# Side-chain changes in a minibinder against RPABC2

A tyrosine near the start of a helix marks the binding site on the target, a probable RPABC2 subunit of eukaryotic RNA polymerases I, II and III. The binder was a helical protein of 93 residues. All structures and outcomes here were computed, and none was measured in a laboratory.

Target sequence: MSSDNEAGNDSYSMSEDSNNEDLVIDYYDDLGVDNYIEEKEIKGDDRTTTRFMTKYEKARVLGTRALQISMNAPVFVPLNGMTDALEIAMAELKAGKIPFIIRRRLPNGSYEDWKVSELIVE

Starting binder: MSERERRLAERLEEILREVVEELSPYYEDPGDEEFKESFIEDLKRIPVEPAILVALLAVKFLLMMYGGEWSDETAEFIKEAIEELEELYAEAR

Backbone model:
Amino acid sequence: MSSDNEAGNDSYSMSEDSNNEDLVIDYYDDLGVDNYIEEKEIKGDDRTTTRFMTKYEKARVLGTRALQISMNAPVFVPLNGMTDALEIAMAELKAGKIPFIIRRRLPNGSYEDWKVSELIVE
Amino acid sequence: MSERERRLAERLEEILREVVEELSPYYEDPGDEEFKESFIEDLKRIPVEPAILVALLAVKFLLMMYGGEWSDETAEFIKEAIEELEELYAEAR
Repeated sequence: MSSDNEAGNDSYSMSEDSNNEDLVIDYYDDLGVDNYIEEKEIKGDDRTTTRFMTKYEKARVLGTRALQISMNAPVFVPLNGMTDALEIAMAELKAGKIPFIIRRRLPNGSYEDWKVSELIVE
Repeated sequence: MSERERRLAERLEEILREVVEELSPYYEDPGDEEFKESFIEDLKRIPVEPAILVALLAVKFLLMMYGGEWSDETAEFIKEAIEELEELYAEAR
């Protein structure tokens, strides 16, 4: 694999690790152009969506985290001989060590932010 | 974006939409339908090579963790989609 992507003016490198803080993963981003309405965050105990991480949220979180790990991001669990990035990401998820925020946009234009660490992972 | 990258991105989206449609009988939560469209759209915002890898890893996870819940036909379809994603990734590298 070449070290430079063919799309030299694309900002690939800026999106991958510039913010080791909580990465927000958005369910509704760009589903429609009517996103011009002002969005309101529903916080804390006012949130009404499930406390369980859904299976598609889990898949998205793990795919994104495994990509980060394959690009040499710091790993937050003991490796114990693991070399596969997806396996490592799954171990991080089960340990509650993935520092991501999931944004759940609601049909009315509001959204809820859920830390991955506060969701129940089955 | 180059013609090669455009073709790869179009093929990636095509594969993912087939996966999402194939898995639709197994969605459990109200938000899962909207999540599937957002997932594909989010991948279109990053360079095509890492987008293919994220998609591949996510679909492999779904097969590994939930494939036992699917019909044999669905599981085989997803395994074929994984093979297509692996070939696409190899082409993109």

In the starting model, binder helix 2 lay against target Tyr56 and Arg60, while helix 3 followed the target helix from Lys55 to Leu67. Each design was made from, and compared with, the best so far, termed the incumbent.

## S38E/I46M

With S38E/I46M, affinity was predicted to increase. The pose shifted: in helix 2, Ser38 had touched target Tyr27, whereas Glu38 lay against target Arg105, a plausible partner for an acid. Loop residue Met46 grazed target Arg60, where isoleucine had made no steady contact. Both changes were retained, although their contributions were not separated.

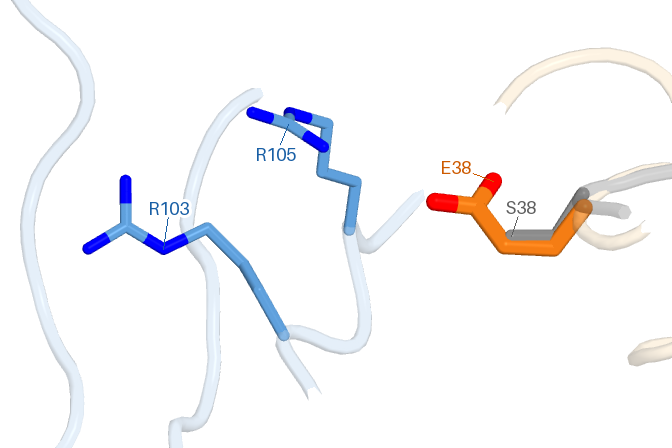
S38E near target Arg103 and Arg105, with the old side chain gray, the new one orange and target residues blue. Here and below, any dashes link polar atoms that lie close in one sampled model; only those that persist from model to model count as bonds in the text.

## Y26F/F35E/K36P/Y66F

For a binder carrying Y26F/F35E/K36P/Y66F, expected affinity fell sharply. No reliable pose emerged. Binder Phe35, Lys36 and Tyr66 had contacted target Arg104, Tyr56 and Lys55, respectively, while Tyr26 had no steady partner. Proline may have disrupted helix 2, but no single change could be blamed.

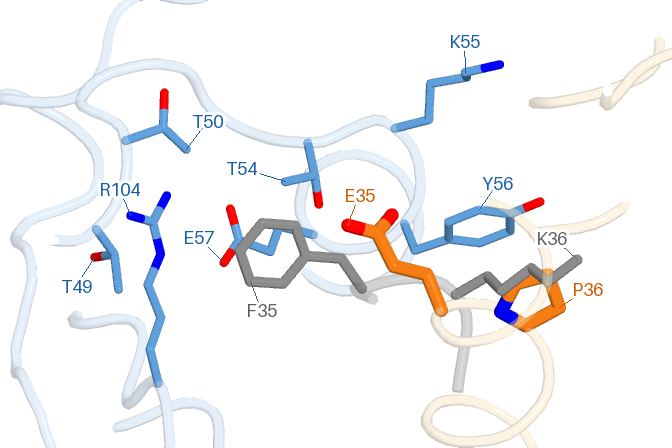
F35E and K36P with target Thr54, Lys55, Tyr56, Glu57 and Arg104.

## E34R/P50K/M65E

The E34R/P50K/M65E variant was predicted to bind more tightly than the incumbent. Arg34 in helix 2 reached target Leu106 and Pro107, where glutamate had made no steady contact. In helix 3, Lys50 rested on target Leu67, which proline had only brushed. Glu65 kept methionine's marginal contact with target Met90 and approached the oppositely charged Lys58. All three were carried forward.

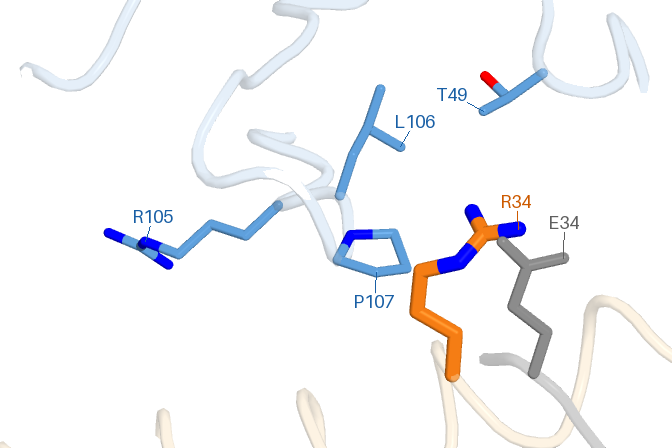
E34R beside target Arg105, Leu106 and Pro107.

## L62I

L62I made a worse predicted binder than the incumbent. Both side chains met target Tyr56 and Ala59 from helix 3, so the contacts offered no explanation. Isoleucine branches next to the backbone, which may have suited this helical position less well.

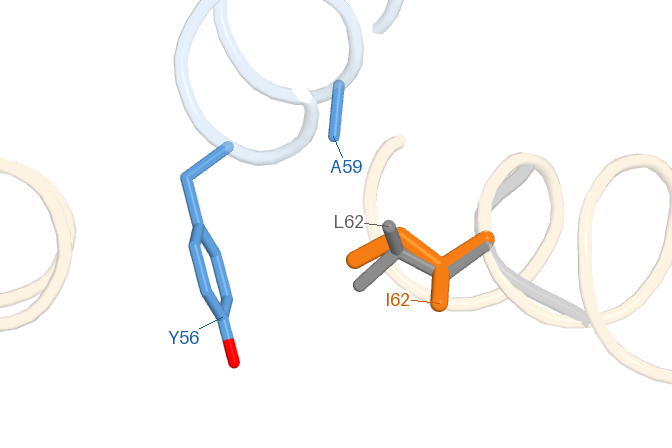
L62I with target Tyr56 and Ala59.

## L57F/F61D

In the L57F/F61D variant, the modelled hold on the target was much weaker. The binder could not be placed with confidence. In helix 3, Leu57 had covered target Gly63, Ala66 and Leu67, and Phe61 had contacted Lys58, Ala59, Leu62, Leu86 and Met90. A charge in this largely nonpolar patch was probably costly, though the bulkier Phe57 may have contributed.

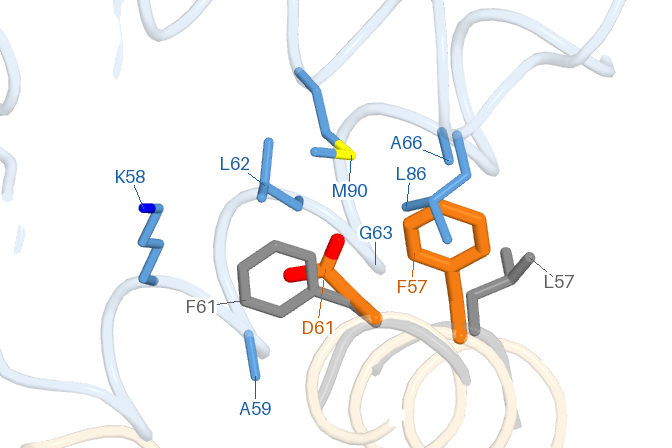
L57F and F61D with target Ala59, Leu62, Gly63, Ala66, Leu86 and Met90.

## K36E

With K36E, affinity was predicted to decrease. Binder Lys36 had leaned on target Tyr56, but glutamate found no steady partner, and binder Phe39 also left that ring. New salt bridges to target Arg60 and Lys55 apparently did not compensate for uncovering the tyrosine.

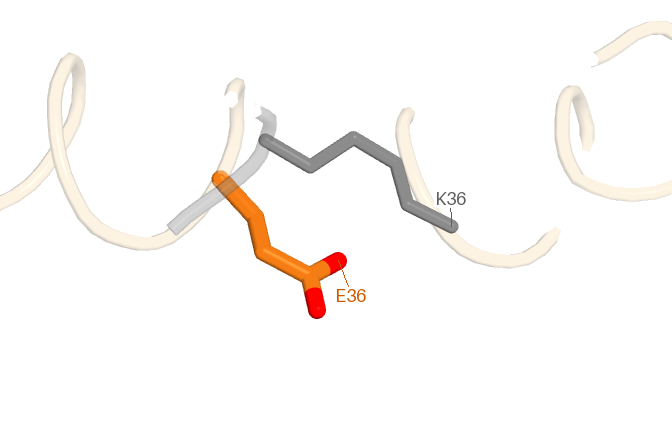
K36E, with no target residue close enough to be drawn.

## L23F/L57A/A58S/K60E

For a binder carrying L23F/L57A/A58S/K60E, expected affinity dropped steeply. No dependable pose was obtained. Binder Leu23 and Lys60 had only skimmed target Tyr56 and Leu86, whereas Leu57 and Ala58 had sat directly against the target helix. Shrinking the former and making the latter polar may have spoiled that fit, but neither change was isolated.

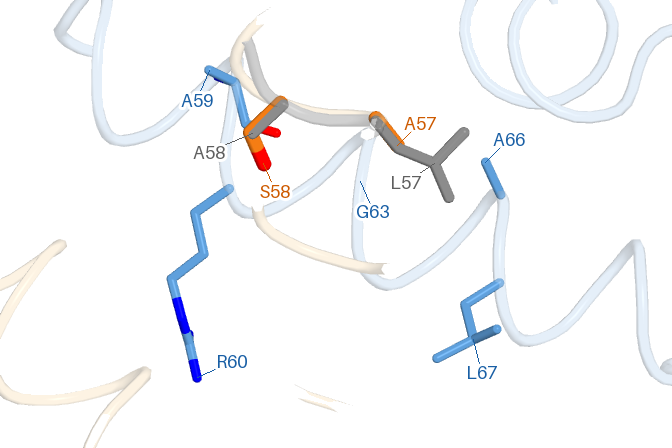
L57A and A58S facing target Ala59, Gly63, Ala66 and Leu67.

## L62V

The L62V variant was predicted to bind far less tightly than the incumbent. Binder Leu62 had contacted target Tyr56 and Ala59, and valine left the pose uncertain. Valine shares isoleucine's branching and is smaller, suggesting that both leucine's shape and its reach mattered.

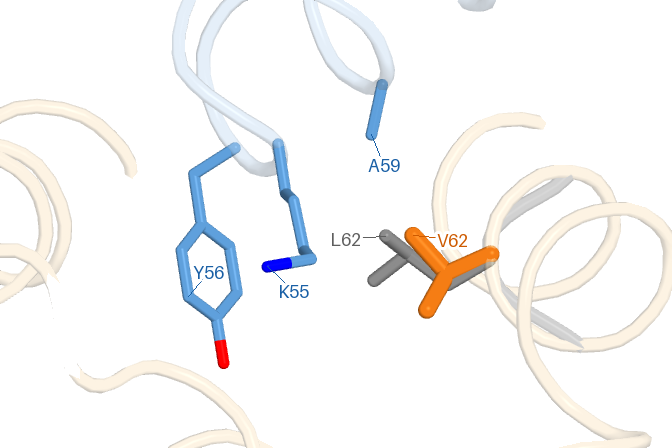
L62V with target Lys55, Tyr56 and Ala59.

## L57R/K60E

L57R/K60E made a much worse predicted binder. The pose shifted, and binder Arg57 formed a salt bridge with target Asp84 and touched Ala66 and Leu86, but lost leucine's contacts with Gly63 and Leu67. Binder position 60 still only grazed target Leu86. The bridge seemed a poor exchange for nonpolar packing, although K60E may have shared the blame.

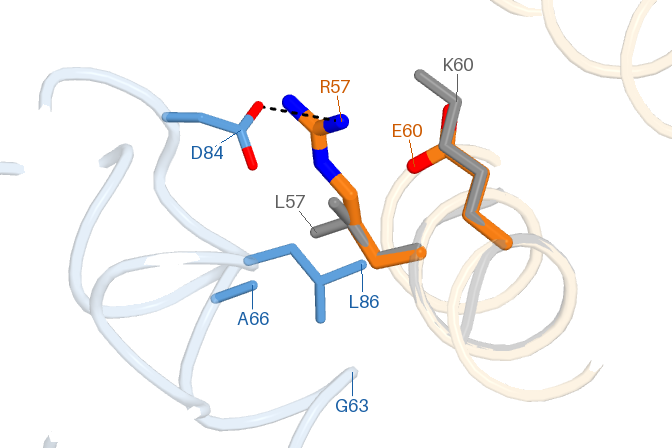
L57R and K60E with target Gly63, Ala66, Asp84 and Leu86.

## Y27M

In the Y27M variant, the modelled hold on the target was stronger. At this binder loop position, tyrosine had contacted target Tyr56, while methionine reached both Tyr56 and Lys55. Its flexible chain may have fitted better between them. The change was retained.

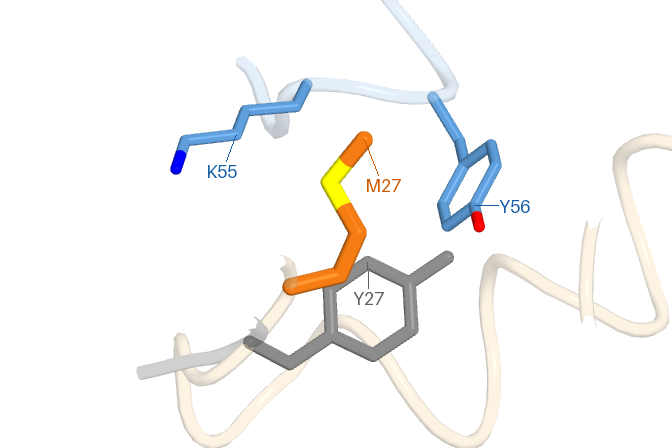
Y27M beside target Lys55 and Tyr56.

## D29S

With D29S, affinity was predicted to stay about level. A marginal contact between the binder loop and target Lys55 disappeared, as did the salt bridge from binder Asp42 to target Arg60. Neither appeared essential, and the incumbent stood.

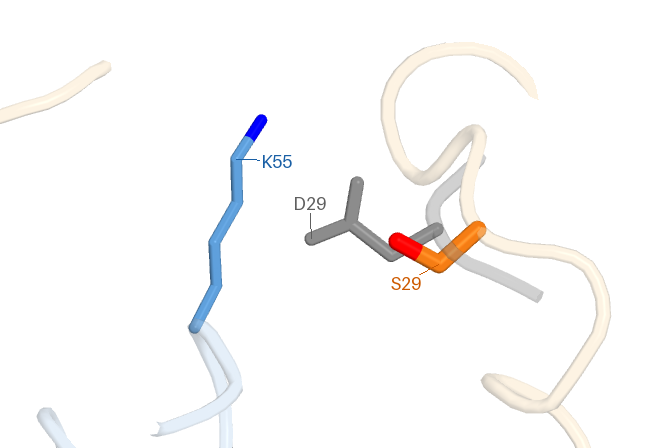
D29S near target Lys55.

## F35V/K36L/V54A/Y66M

For a binder carrying F35V/K36L/V54A/Y66M, expected affinity rose. Binder position 35 moved from target Thr54 and Arg104 to Tyr56, Glu57 and Arg60, and position 54 from Gly63 and Thr64 to Leu67. Binder Leu36 kept lysine's contact with target Tyr56, and Met66 added that ring to its predecessor's contact with Lys55. Nonpolar enclosure of the tyrosine may explain the gain, although binder Glu38 also formed a salt bridge with target Arg60. All four changes were kept as a group.

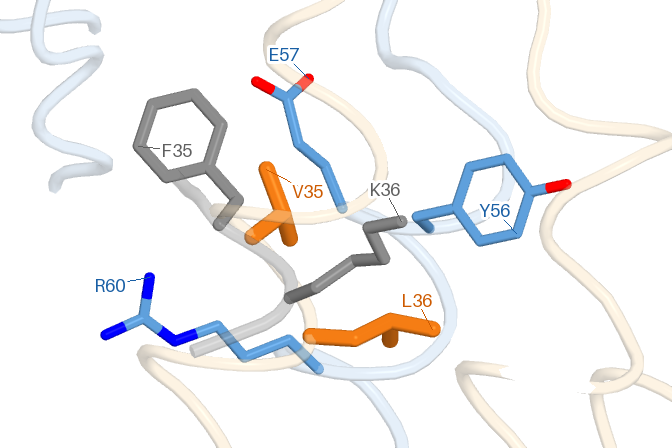
F35V and K36L with target Tyr56, Glu57 and Arg60.

## D32Y

The D32Y variant was predicted to bind much less tightly than the incumbent. Both residues touched target Tyr56, so the contacts did not account for the loss. The larger ring may have crowded this end of binder helix 2.

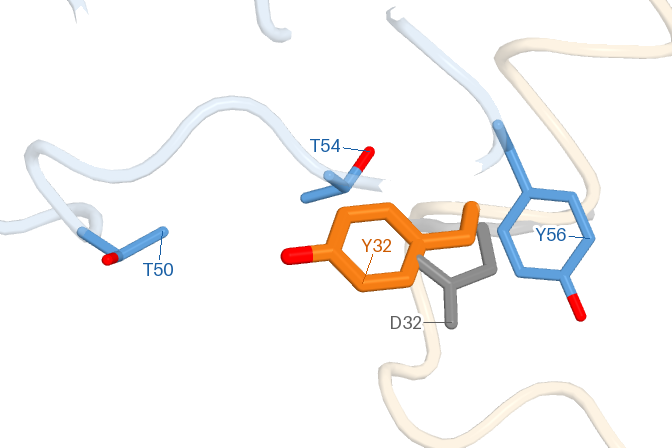
D32Y with target Thr50, Thr54 and Tyr56.

## K50P

K50P made about as good a predicted binder as the incumbent. Restoring proline early in helix 3 preserved contact with target Leu67 and lost Met71, which suggested that lysine's extra reach added little. The incumbent kept Lys50.

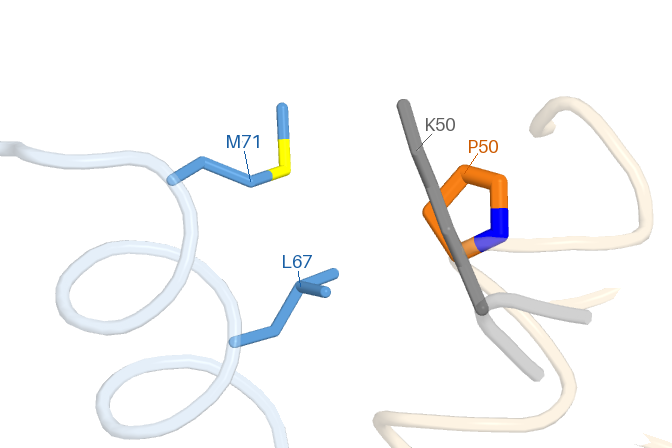
K50P beside target Leu67 and Met71.

## F39I

In the F39I variant, the modelled hold on the target was far weaker. Isoleucine in helix 2 still touched target Arg60, but binder Glu38 lost its salt bridge with target Arg105. An aromatic face can pair favorably with arginine's flat, charged group, an interaction that isoleucine could not have supplied.

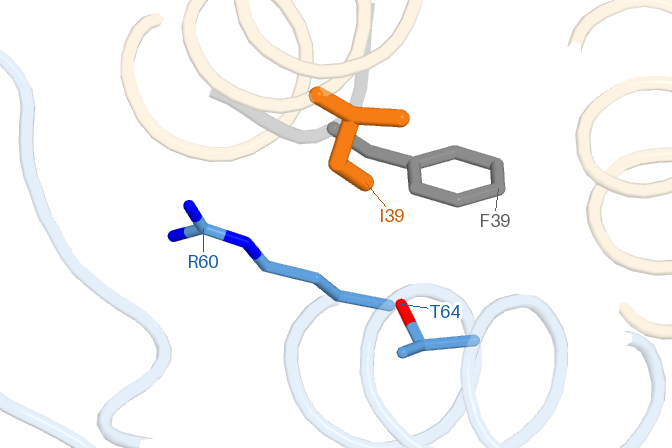
F39I with target Arg60 and Thr64.

## L36F/E38A

With L36F/E38A, affinity was predicted to decrease. Binder Phe36 lost leucine's contact with target Tyr56. Binder Ala38 touched target Tyr27 but could not replace glutamate's salt bridges with Arg60 and Arg105. Either loss could have been responsible.

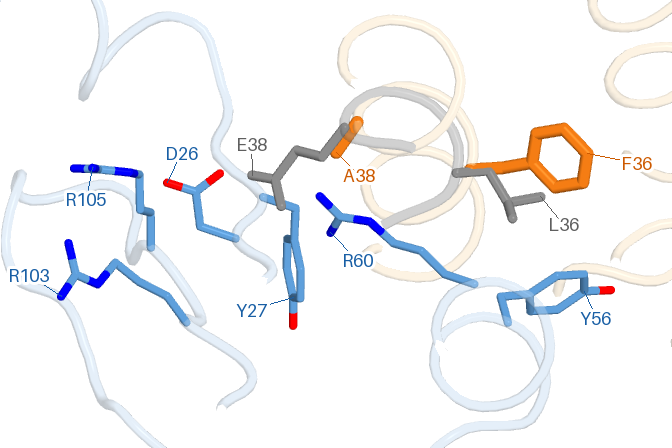
E38A and L36F with target Tyr27, Tyr56, Arg60 and Arg105.

## The final binder and the target's preferences

The best design was the incumbent established by F35V/K36L/V54A/Y66M, which also carried S38E/I46M, E34R/P50K/M65E and Y27M. It had a confidently modelled interface and was predicted to bind far better than the starting binder.

Final binder: MSERERRLAERLEEILREVVEELSPYMEDPGDERVLEEFIEDLKRMPVEKAILAALLAVKFLLMEMGGEWSDETAEFIKEAIEELEELYAEAR

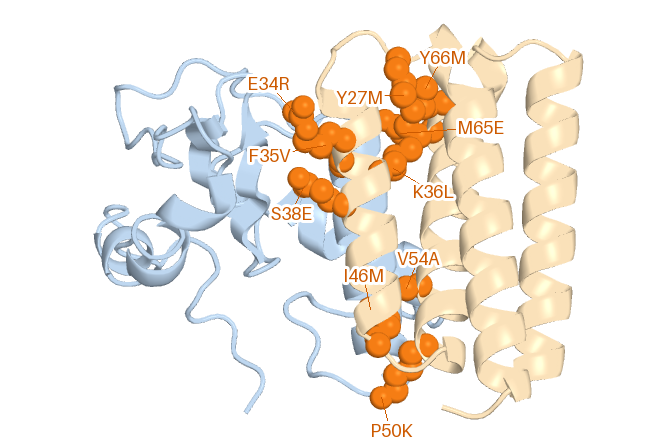
The final complex, with the target pale blue, the binder pale orange and side chains that differ from the start as orange spheres.

The predictions favored surrounding target Tyr56 with aliphatic side chains, supplied by binder Met27, Val35, Leu36, Leu62 and Met66, together with the small Asp32. At target Arg60, they favored aromatic Phe39 and nearby acidic groups, with Glu38 also reaching Arg105. Along the target helix, the best model used small Ala54 and Ala58 beside the larger, nonpolar Leu57 and Phe61, while Glu65 and Glu69 paired with target Lys58 and Lys55. Many of these preferences rested on grouped changes or on modelled contacts alone.

Binder positions 29 and 50 tolerated the alternatives tried. The predictions argued against isoleucine or valine at binder position 62, tyrosine at 32, glutamate at 36 and isoleucine at 39. Less conclusively, they disfavored proline within helix 2 and charge at 57 or 61, even where it created a new salt bridge.